The target is a bacterial globin: MQALDPFGSIYAKVGSEKPFFSLVEAFYALVEQDEILRPLYPEDLTPAKEHLALFLIQRSGGRNTYSLERGHPRMRARHMPFKIGQKERDAWVKNMNQAIGETPEFTPHKEVMQDFFSEFATFMINQPH

The starting binder is an antibody Fv: VH: EVQLQESGAELMKPGASVKISCKATGYVNPSDPTEWIKQRPGHSLEWIGEIYPETGEAYYNEKVKGKVTFTADASSNTAYMQLSSLTSEDSAVYYCARSFFVISYWGQGTTLTVSS VL: DIELTQSPATLSVTPGDSVSLSCRASQSVFLNLHWYQQKSHESPRLLIKYGSVRLSGIPSRFSGSGSGTDFTLSINSVETEDFGVYFCQQRASDPHTFGGGTKLDIK

The predicted pose of the binder on its target:
């Protein structure tokens, strides 16, 4: 395995989809309480949870359900309807890092996960600041 | 080590077609696209477009629509770019690249020369 | 299309000099601006992503700054291995576009 995509091997290391759904539940529980992030999402968070979990499963080396159902994640990100600046990016990363800490299956992979989510959140910025 | 191996240099006549291949050796994320970039001597790098091997979806720079066709064979980790109706303006080095957020790997480049 | 303007086109220096290379975008690319090095007869290599994040293995004499429309690549104390062409690329909008490059030459 080439180390340049360490997140791409995480699915094989954790062995199932369940930890990804647990992570996403923990993350959106934190989003629910976050005054910066909550307004970006609709009242029903169920679709956001499913989409993020499927995206992470695919990106980490699992099944490609996300792309088959929604098209490639990069194209979806380009058409994101919310305004995301540095403040939203930083809040997103803070909450995701906490959710990683609450998901024991990812503890051995904490650094890899944090690096991936930091880059993902920066990639999603669409406001100049 | 991950490498993108492109097919060898091509010398072609105007009006012909050519197909350039890009094979990834080793393990690259199968959801990542293959991007294609053109570099003519004395010109900037130009993004030609990209193909997503899992879905077969291809996206092209509008400037090359009708000139270029992308295909991919996911089982062999190989992407292809076909250029049709060649002219001297198609003479360039063509790179393939693999990316998700940013370009992580580049091929060695394929030199295409179109001359009468 | 987002146009990236790099300046200067050529920069002639002696090893040990410090230099700054400019990349200006015709509209905001936020942080989605990346720097590549291309040495003679080689493929480009990614140096810095998102304006300022140096890739692993890239010497600390390389640094980047900027956001929005104005970006700078700095090389502190140029070494002989640094000569080549430097390109910026935006990935904020399709089509992805590159700057015209800055050639770093030995004086």
């Amino acid at each position: 395995m080439q180390a340049l995509d360490p997140f791409g091997s995480i699915y094989a290391k954790v062995g199932s989809e369940k930890p990804f759904f647990s992570l996403v539940e923990a993350f959106y529980a934190l989003v629910e309480q976050d005054e910066i992030l909550r307004p970006l999402y609709p009242e029903d968070l169920t679709p956001a949870k499913e989409h993020l979990a499927l995206f992470l499963i695919q990106r980490s080396g699992g099944r490609n359900t996300y792309s088959l159902e929604r098209g490639h994640p990069r194209m979806r990100a380009r058409h994101m309807p919310f305004k995301i600046g540095q403040k939203e990016r930083d809040a997103w990363v803070k909450n995701m890092n906490q959710a990683i800490g609450e998901t024991p299956e990812f503890t051995p992979h904490k650094e890899v996960m944090q690096d991936f989510f930091s880059e993902f959140a920066t990639f999603m910025i669409n406001q100049p600041h | 080590e991950v490498q993108l191996q492109e097919s060898g240099a091509e010398l072609m006549k105007p009006g012909a077609s050519v197909k350039i291949s890009c094979k990834a050796t080793g393990y690259v994320n199968p959801s990542d696209p293959t991007e294609w970039i053109k570099q003519r001597p004395g010109h900037s790098l130009e993004w030609i477009g990209e193909i997503y091997p899992e879905t077969g979806e291809a996206y092209y720079n509008e400037k090359v629509k009708g000139k270029v066709t992308f295909t991919a064979d996911a089982s062999s980790n190989t992407a292809y770019m076909q250029l049709s109706s060649l002219t001297s303006e198609d003479s360039a080095v063509y790179y393939c690249a693999r990316s998700f957020f940013v370009i992580s790997y580049w091929g060695q480049g394929t030199t295409l020369t179109v001359s009468s | 299309d987002i146009e990236l303007t790099q300046s200067p086109a050529t920069l002639s220096v002696t090893p040990g000099d410090s230099v700054s290379l400019s990349c200006r975008a015709s509209q905001s690319v936020f942080l989605n601006l990346h720097w590549y090095q291309q040495k003679s007869h080689e493929s480009p290599r990614l140096l810095i992503k998102y304006g300022s994040v140096r890739l692993s293995g890239i010497p600390s004499r390389f640094s980047g700054s900027g956001s929005g429309t104005d970006f700078t690549l700095s090389i502190n104390s140029v070494e002989t291995e640094d000569f080549g062409v430097y390109f910026c690329q935006q990935r904020a909008s399709d089509p992805h576009t590159f700057g015209g490059g800055t050639k770093l030459d030995i004086k």

Residues are numbered sequentially along each chain, not by an antibody scheme. The target site includes a basic stretch around Arg74 and Arg78, a patch around Phe55 and Arg59, and a helix bearing Phe116, Glu119, Phe120 and Phe123 that leads into the C-terminal tail. All structures and binding effects here are computed, not measured in a lab.

The first variant combines heavy-chain Phe101Tyr and light-chain Phe30Leu. Phe101 sits against target Phe116, Glu119, Phe120 and Phe123, while Phe30 lies along the tail from Ile125 to Pro128. The predicted grip is looser, so the starting design remains the baseline. Tyr101 loses Phe116 and Leu30 loses Ile125. A hydroxyl may suit that greasy patch poorly, but either replacement could be responsible.

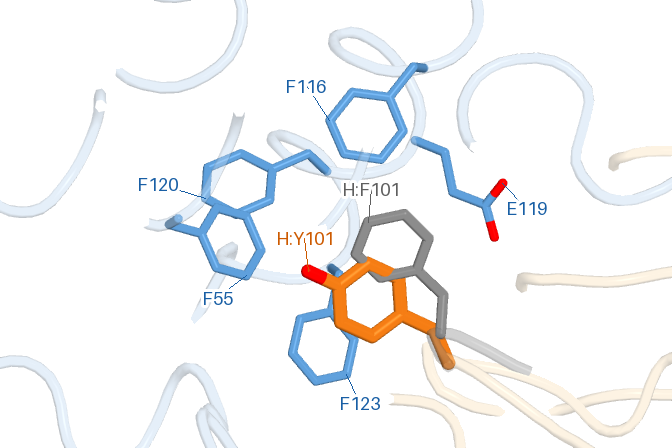
Heavy-chain Phe101Tyr near target Phe116, Phe120 and Phe123, with the old side chain gray, the new one orange and target residues blue. These views use one predicted model apiece and draw its polar contacts as dashes; a bond that most other predictions lack is treated as absent in the text.

Next come heavy-chain Asp32Glu, Thr55Arg and Phe101Ile with light-chain Phe30Val. Asp32 forms a salt bridge with target Arg59, Thr55 grazes Ser67, and the phenylalanines sit as before. Bearing these replacements, the binder is predicted to bind far less strongly. No reliable pose emerges, so shrinking both aromatics is only a suspected cause.

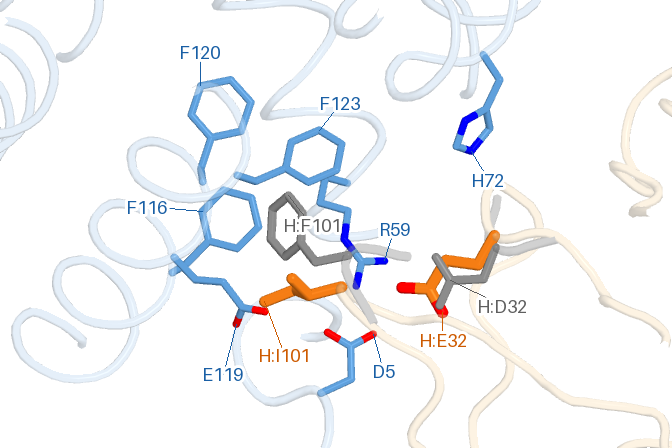
Heavy-chain Phe101Ile and Asp32Glu, laid onto the earlier pose, with target Arg59, Phe116, Phe120 and Phe123.

Light-chain Asn32His replaces a residue that only brushes target Phe123. Against the baseline, it is computed to be stronger, and it carries forward. His32 rests on Phe123 and hydrogen-bonds to the backbone of Phe123 and Ile125. The imidazole probably helps by offering both a flat packing face and polar nitrogens where the helix ends.

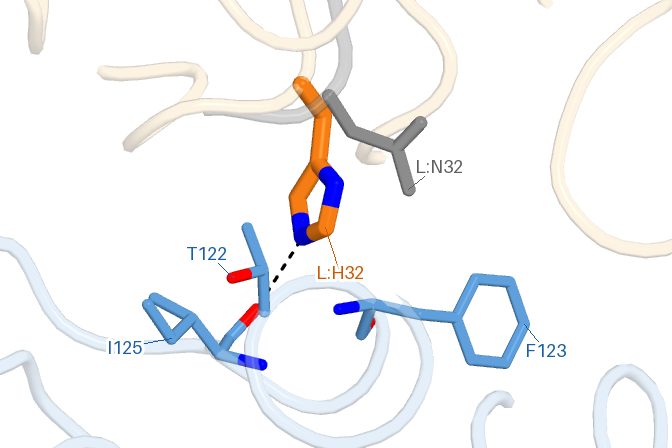
Light-chain Asn32His with target Thr122, Phe123 and Ile125.

Heavy-chain Tyr52Glu is paired with light-chain His96Asp. Tyr52 covers target His72 and Met75, while His96 hardly reaches Arg74. The modelled grip is about as tight as before, and the baseline stays. Asp96 forms salt bridges with Arg74 and Arg78, but Glu52 gives up most of the packing and heavy-chain Glu50 loses its bridge to Arg78. Gains and losses may cancel.

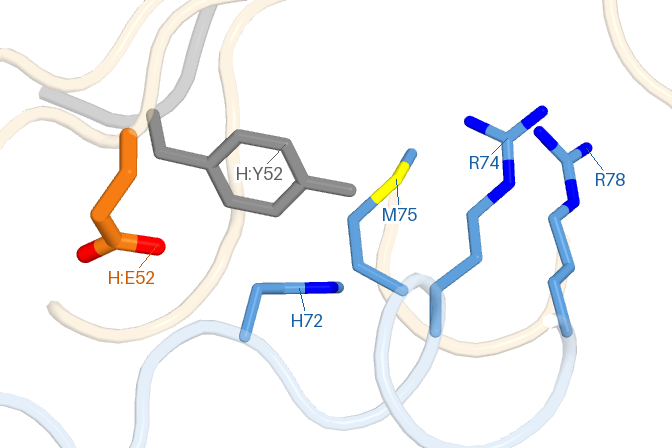
Heavy-chain Tyr52Glu with target His72, Arg74, Met75 and Arg78.

Heavy-chain Glu50Met removes the acid that pairs with target Arg74 and Arg78. Predicted binding strength is essentially unchanged, and the replacement is not kept. Met50 finds no lasting contact and the pose shifts. Those salt bridges may contribute little overall, perhaps because pairing charges means stripping water from them.

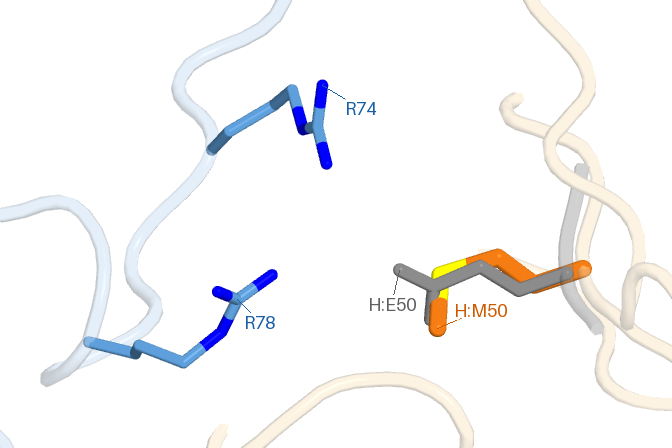
Heavy-chain Glu50Met with target Arg74 and Arg78.

The next variant has heavy-chain Ser31His and light-chain Leu31Pro. Ser31 skims target Gln58, Ser67 and His72, and Leu31 leans on Thr122. The pair is predicted to be stronger than the baseline, and both carry forward. His31 meets Gln58 and hydrogen-bonds to Asn64 and, through its own backbone, to His72. Pro31 touches Ile125 as well as Thr122. Histidine plausibly fills a polar gap while proline steadies its loop, though their contributions cannot be separated.

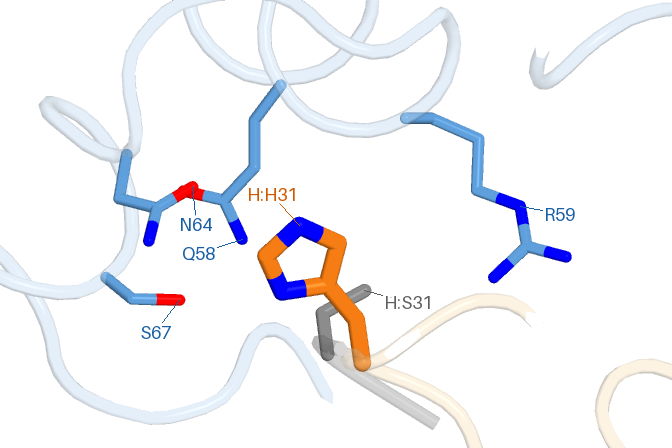
Heavy-chain Ser31His with target Gln58, Arg59, Asn64 and Ser67.

Heavy-chain Phe100Ile and Val102His now accompany light-chain Ser28Glu and Tyr50Phe. Phe100 lies against target Phe55 and Arg59, Val102 grazes Glu119, Ser28 touches Pro128 and His129, and Tyr50 hydrogen-bonds to Glu119. The computed grip is much looser, and all are dropped. Ile100 contacts Asp5 instead of its old partners, Glu28 loses His129, and Phe50 lacks the bonding hydroxyl. His102 does bond to Glu119, but apparently cannot offset the losses.

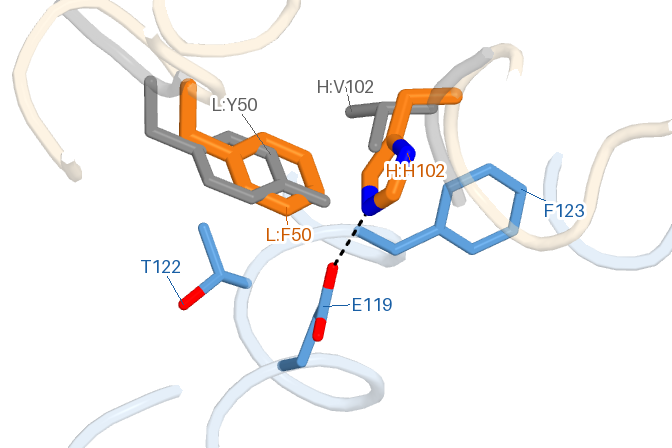
Light-chain Tyr50Phe and heavy-chain Val102His with target Glu119, Thr122 and Phe123.

Another variant combines heavy-chain Pro30Lys, Pro33Leu and Tyr52Asn with light-chain His96Phe. Tyr52 now rests on target His72 and Arg74, while the others have no persistent contact. With these replacements the binder is expected to bind more strongly, and this becomes the baseline. Leu33 nestles against His72, Arg74 and Met75, Asn52 touches Met75, and Phe96 lies on Arg74. Lys30 stays uninvolved. Arginine's flat head and aliphatic stem both accept nonpolar partners, which may explain the gain, but no replacement earns the credit alone.

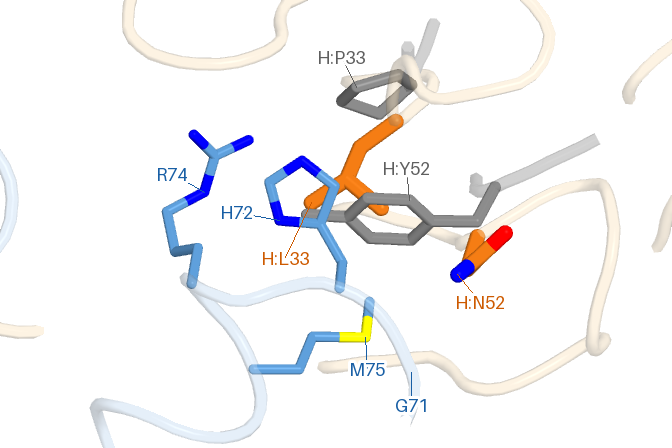
Heavy-chain Tyr52Asn and Pro33Leu with target His72, Arg74 and Met75.

Heavy-chain Glu57Asp and Phe101Leu alter residues touching target Met75 and the phenylalanine cluster, respectively. Relative to the baseline, the prediction is weaker binding, so neither stays. The shorter Asp57 loses Met75, Leu101 loses Phe116, and heavy-chain Leu33 slips off Arg74 and Met75. Both tyrosine and leucine at position 101 miss Phe116, suggesting that phenylalanine fits particularly well.

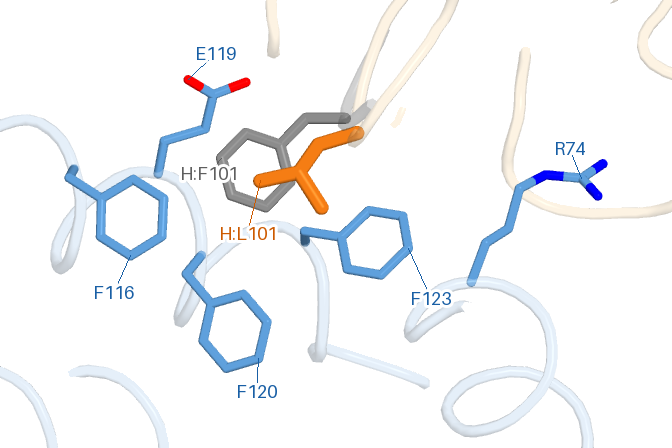
Heavy-chain Phe101Leu with target Phe116, Glu119, Phe120 and Phe123.

Light-chain Pro31Glu changes the residue seated on target Thr122 and Ile125. Its predicted grip is far looser, and proline is retained. Glu31 keeps only Ile125, and light-chain Ser28 lets go of Pro128 and His129. A flexible, charged side chain probably suits this uncharged spot poorly and may unsettle the loop.

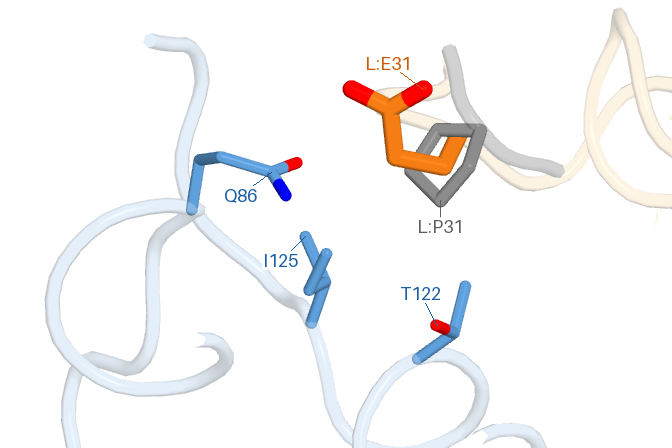
Light-chain Pro31Glu with target Gln86, Thr122 and Ile125.

Heavy-chain Asn29Lys, Ser99Arg and Phe100Leu come with light-chain Ser28Asn. Asn29 hydrogen-bonds to target Asp5 and Ser99 to Arg74. Phe100 spans Phe55, Arg59, His72 and Pro73, and Ser28 touches the tail. This binder is modelled to bind much less strongly, leaving the baseline in place. The pose shifts, with Lys29 near Arg59 and Arg99 near Arg74. Leu100 keeps only Arg59, and Asn28 loses His129. Charge repulsion and lost aromatic packing are both plausible causes.

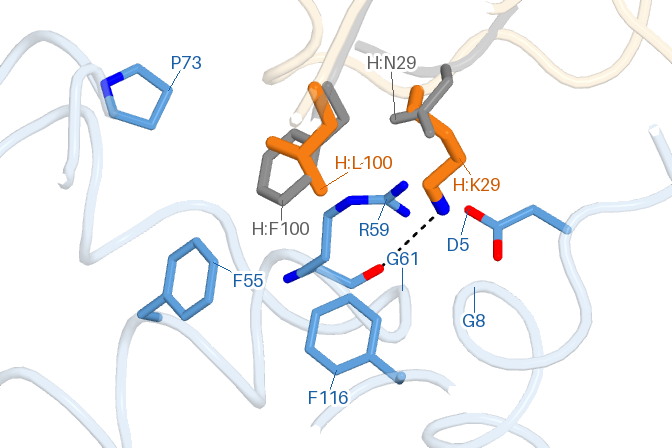
Heavy-chain Phe100Leu and Asn29Lys with target Asp5, Phe55, Arg59 and Pro73.

Light-chain Pro31Met and Ala92Ser replace the proline on target Thr122 and Ile125 and an alanine just reaching Pro128. The pair is computed to be weaker than the baseline and is set aside. Met31 only brushes the proline's partners, Ser92 makes no stable contact, and light-chain Ser28 again leaves the tail. Since uncharged methionine shows this too, proline's shape and rigidity may matter, although Ser92 clouds the comparison.

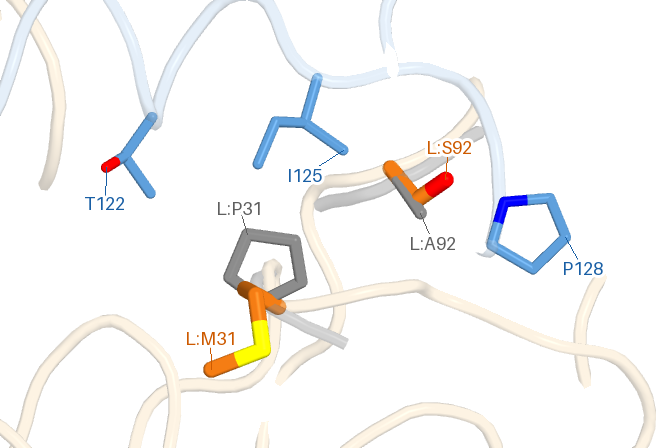
Light-chain Pro31Met and Ala92Ser with target Thr122, Ile125 and Pro128.

Heavy-chain Glu57Met joins light-chain Val29Gly, His32Lys and Arg91Tyr. Glu57 touches target Met75, Val29 grazes Pro128, His32 engages Phe123 and Ile125, and Arg91 sits close to the like-charged Arg74. The expected grip is looser, and none is kept. Tyr91 replaces the repulsion with packing, but Met57 moves to Glu69, Gly29 loses contact, and Lys32 holds Phe123 without the Ile125 bond. These losses may hide any benefit from the tyrosine.

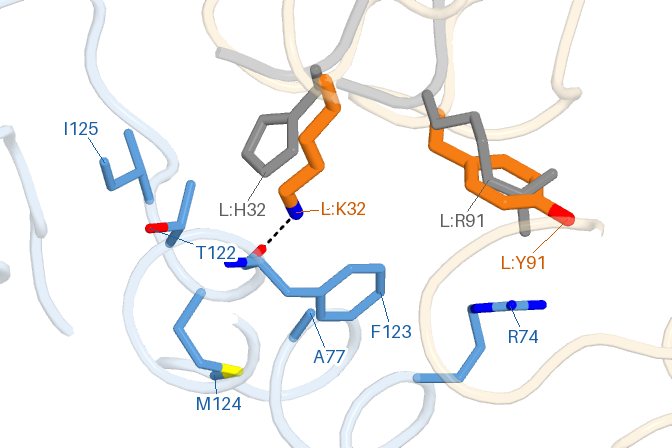
Light-chain His32Lys and Arg91Tyr with target Arg74, Phe123 and Ile125.

Heavy-chain His31Tyr and Asn52Trp come next. His31 now hydrogen-bonds to target Gln58 and touches Arg59, while Asn52 contacts Met75. The binder's predicted strength is about the same, so the baseline holds. Tyr31 spreads over Phe55, Gln58, Arg59 and Pro73, and Trp52 reaches Leu68, Gly71 and His72. The added packing may merely compensate for losing the Gln58 hydrogen bonds and light-chain Phe96's contact with Arg74.

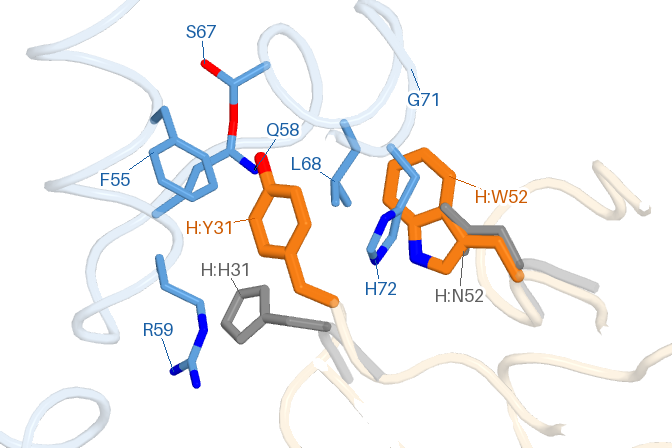
Heavy-chain His31Tyr and Asn52Trp with target Phe55, Gln58, Arg59, Leu68 and His72.

Heavy-chain Tyr105Trp enlarges a residue in faint contact with target Leu4. Against the baseline it is predicted to be roughly equivalent, and it is not adopted. Trp105 settles onto Leu4, but this contact with the N-terminal loop seems to add little.

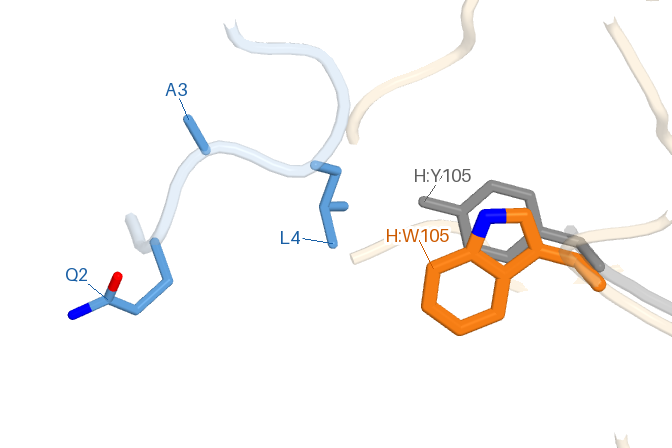
Heavy-chain Tyr105Trp with target Gln2, Ala3 and Leu4.

The best design overall carries heavy-chain Pro30Lys, Ser31His, Pro33Leu and Tyr52Asn with light-chain Leu31Pro, Asn32His and His96Phe. It is predicted to bind far better than the starting design, with a confidently modelled interface.

Its sequence is: VH: EVQLQESGAELMKPGASVKISCKATGYVNKHDLTEWIKQRPGHSLEWIGEINPETGEAYYNEKVKGKVTFTADASSNTAYMQLSSLTSEDSAVYYCARSFFVISYWGQGTTLTVSS VL: DIELTQSPATLSVTPGDSVSLSCRASQSVFPHLHWYQQKSHESPRLLIKYGSVRLSGIPSRFSGSGSGTDFTLSINSVETEDFGVYFCQQRASDPFTFGGGTKLDIK

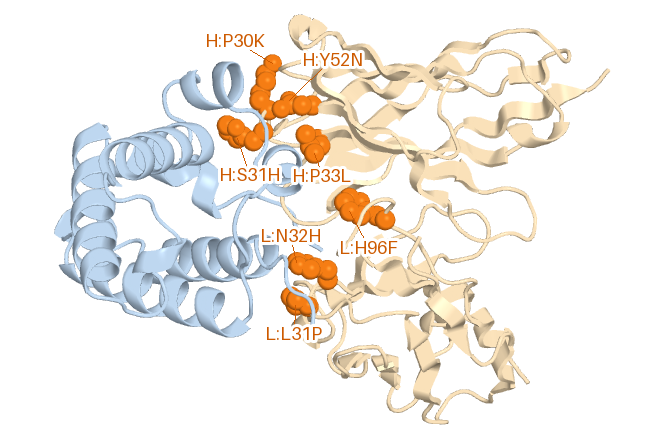
The final complex, with the target pale blue, the binder pale orange and side chains that differ from the start as orange spheres.

For this target, the predictions favor phenylalanine at heavy-chain 100, against Phe55 and Arg59, and at heavy-chain 101, against Phe116, Phe120 and Phe123, though those positions were only changed alongside others. Where the target's helix meets its tail, they favor a compact proline at light-chain 31 and a ring able to hydrogen-bond at light-chain 32, with histidine there the clearest single gain. Heavy-chain 31 appears to suit histidine or tyrosine near target Gln58. Around target Arg74 and Met75, the favored combination includes nonpolar packing from heavy-chain Leu33 and light-chain Phe96.

The predictions show no clear return from extra salt bridges to the target's arginines or extra bulk near its Leu4. They argue against glutamate at light-chain 31 and, more tentatively, against trimming the central phenylalanines or adding positive charge beside target Arg59 and Arg74.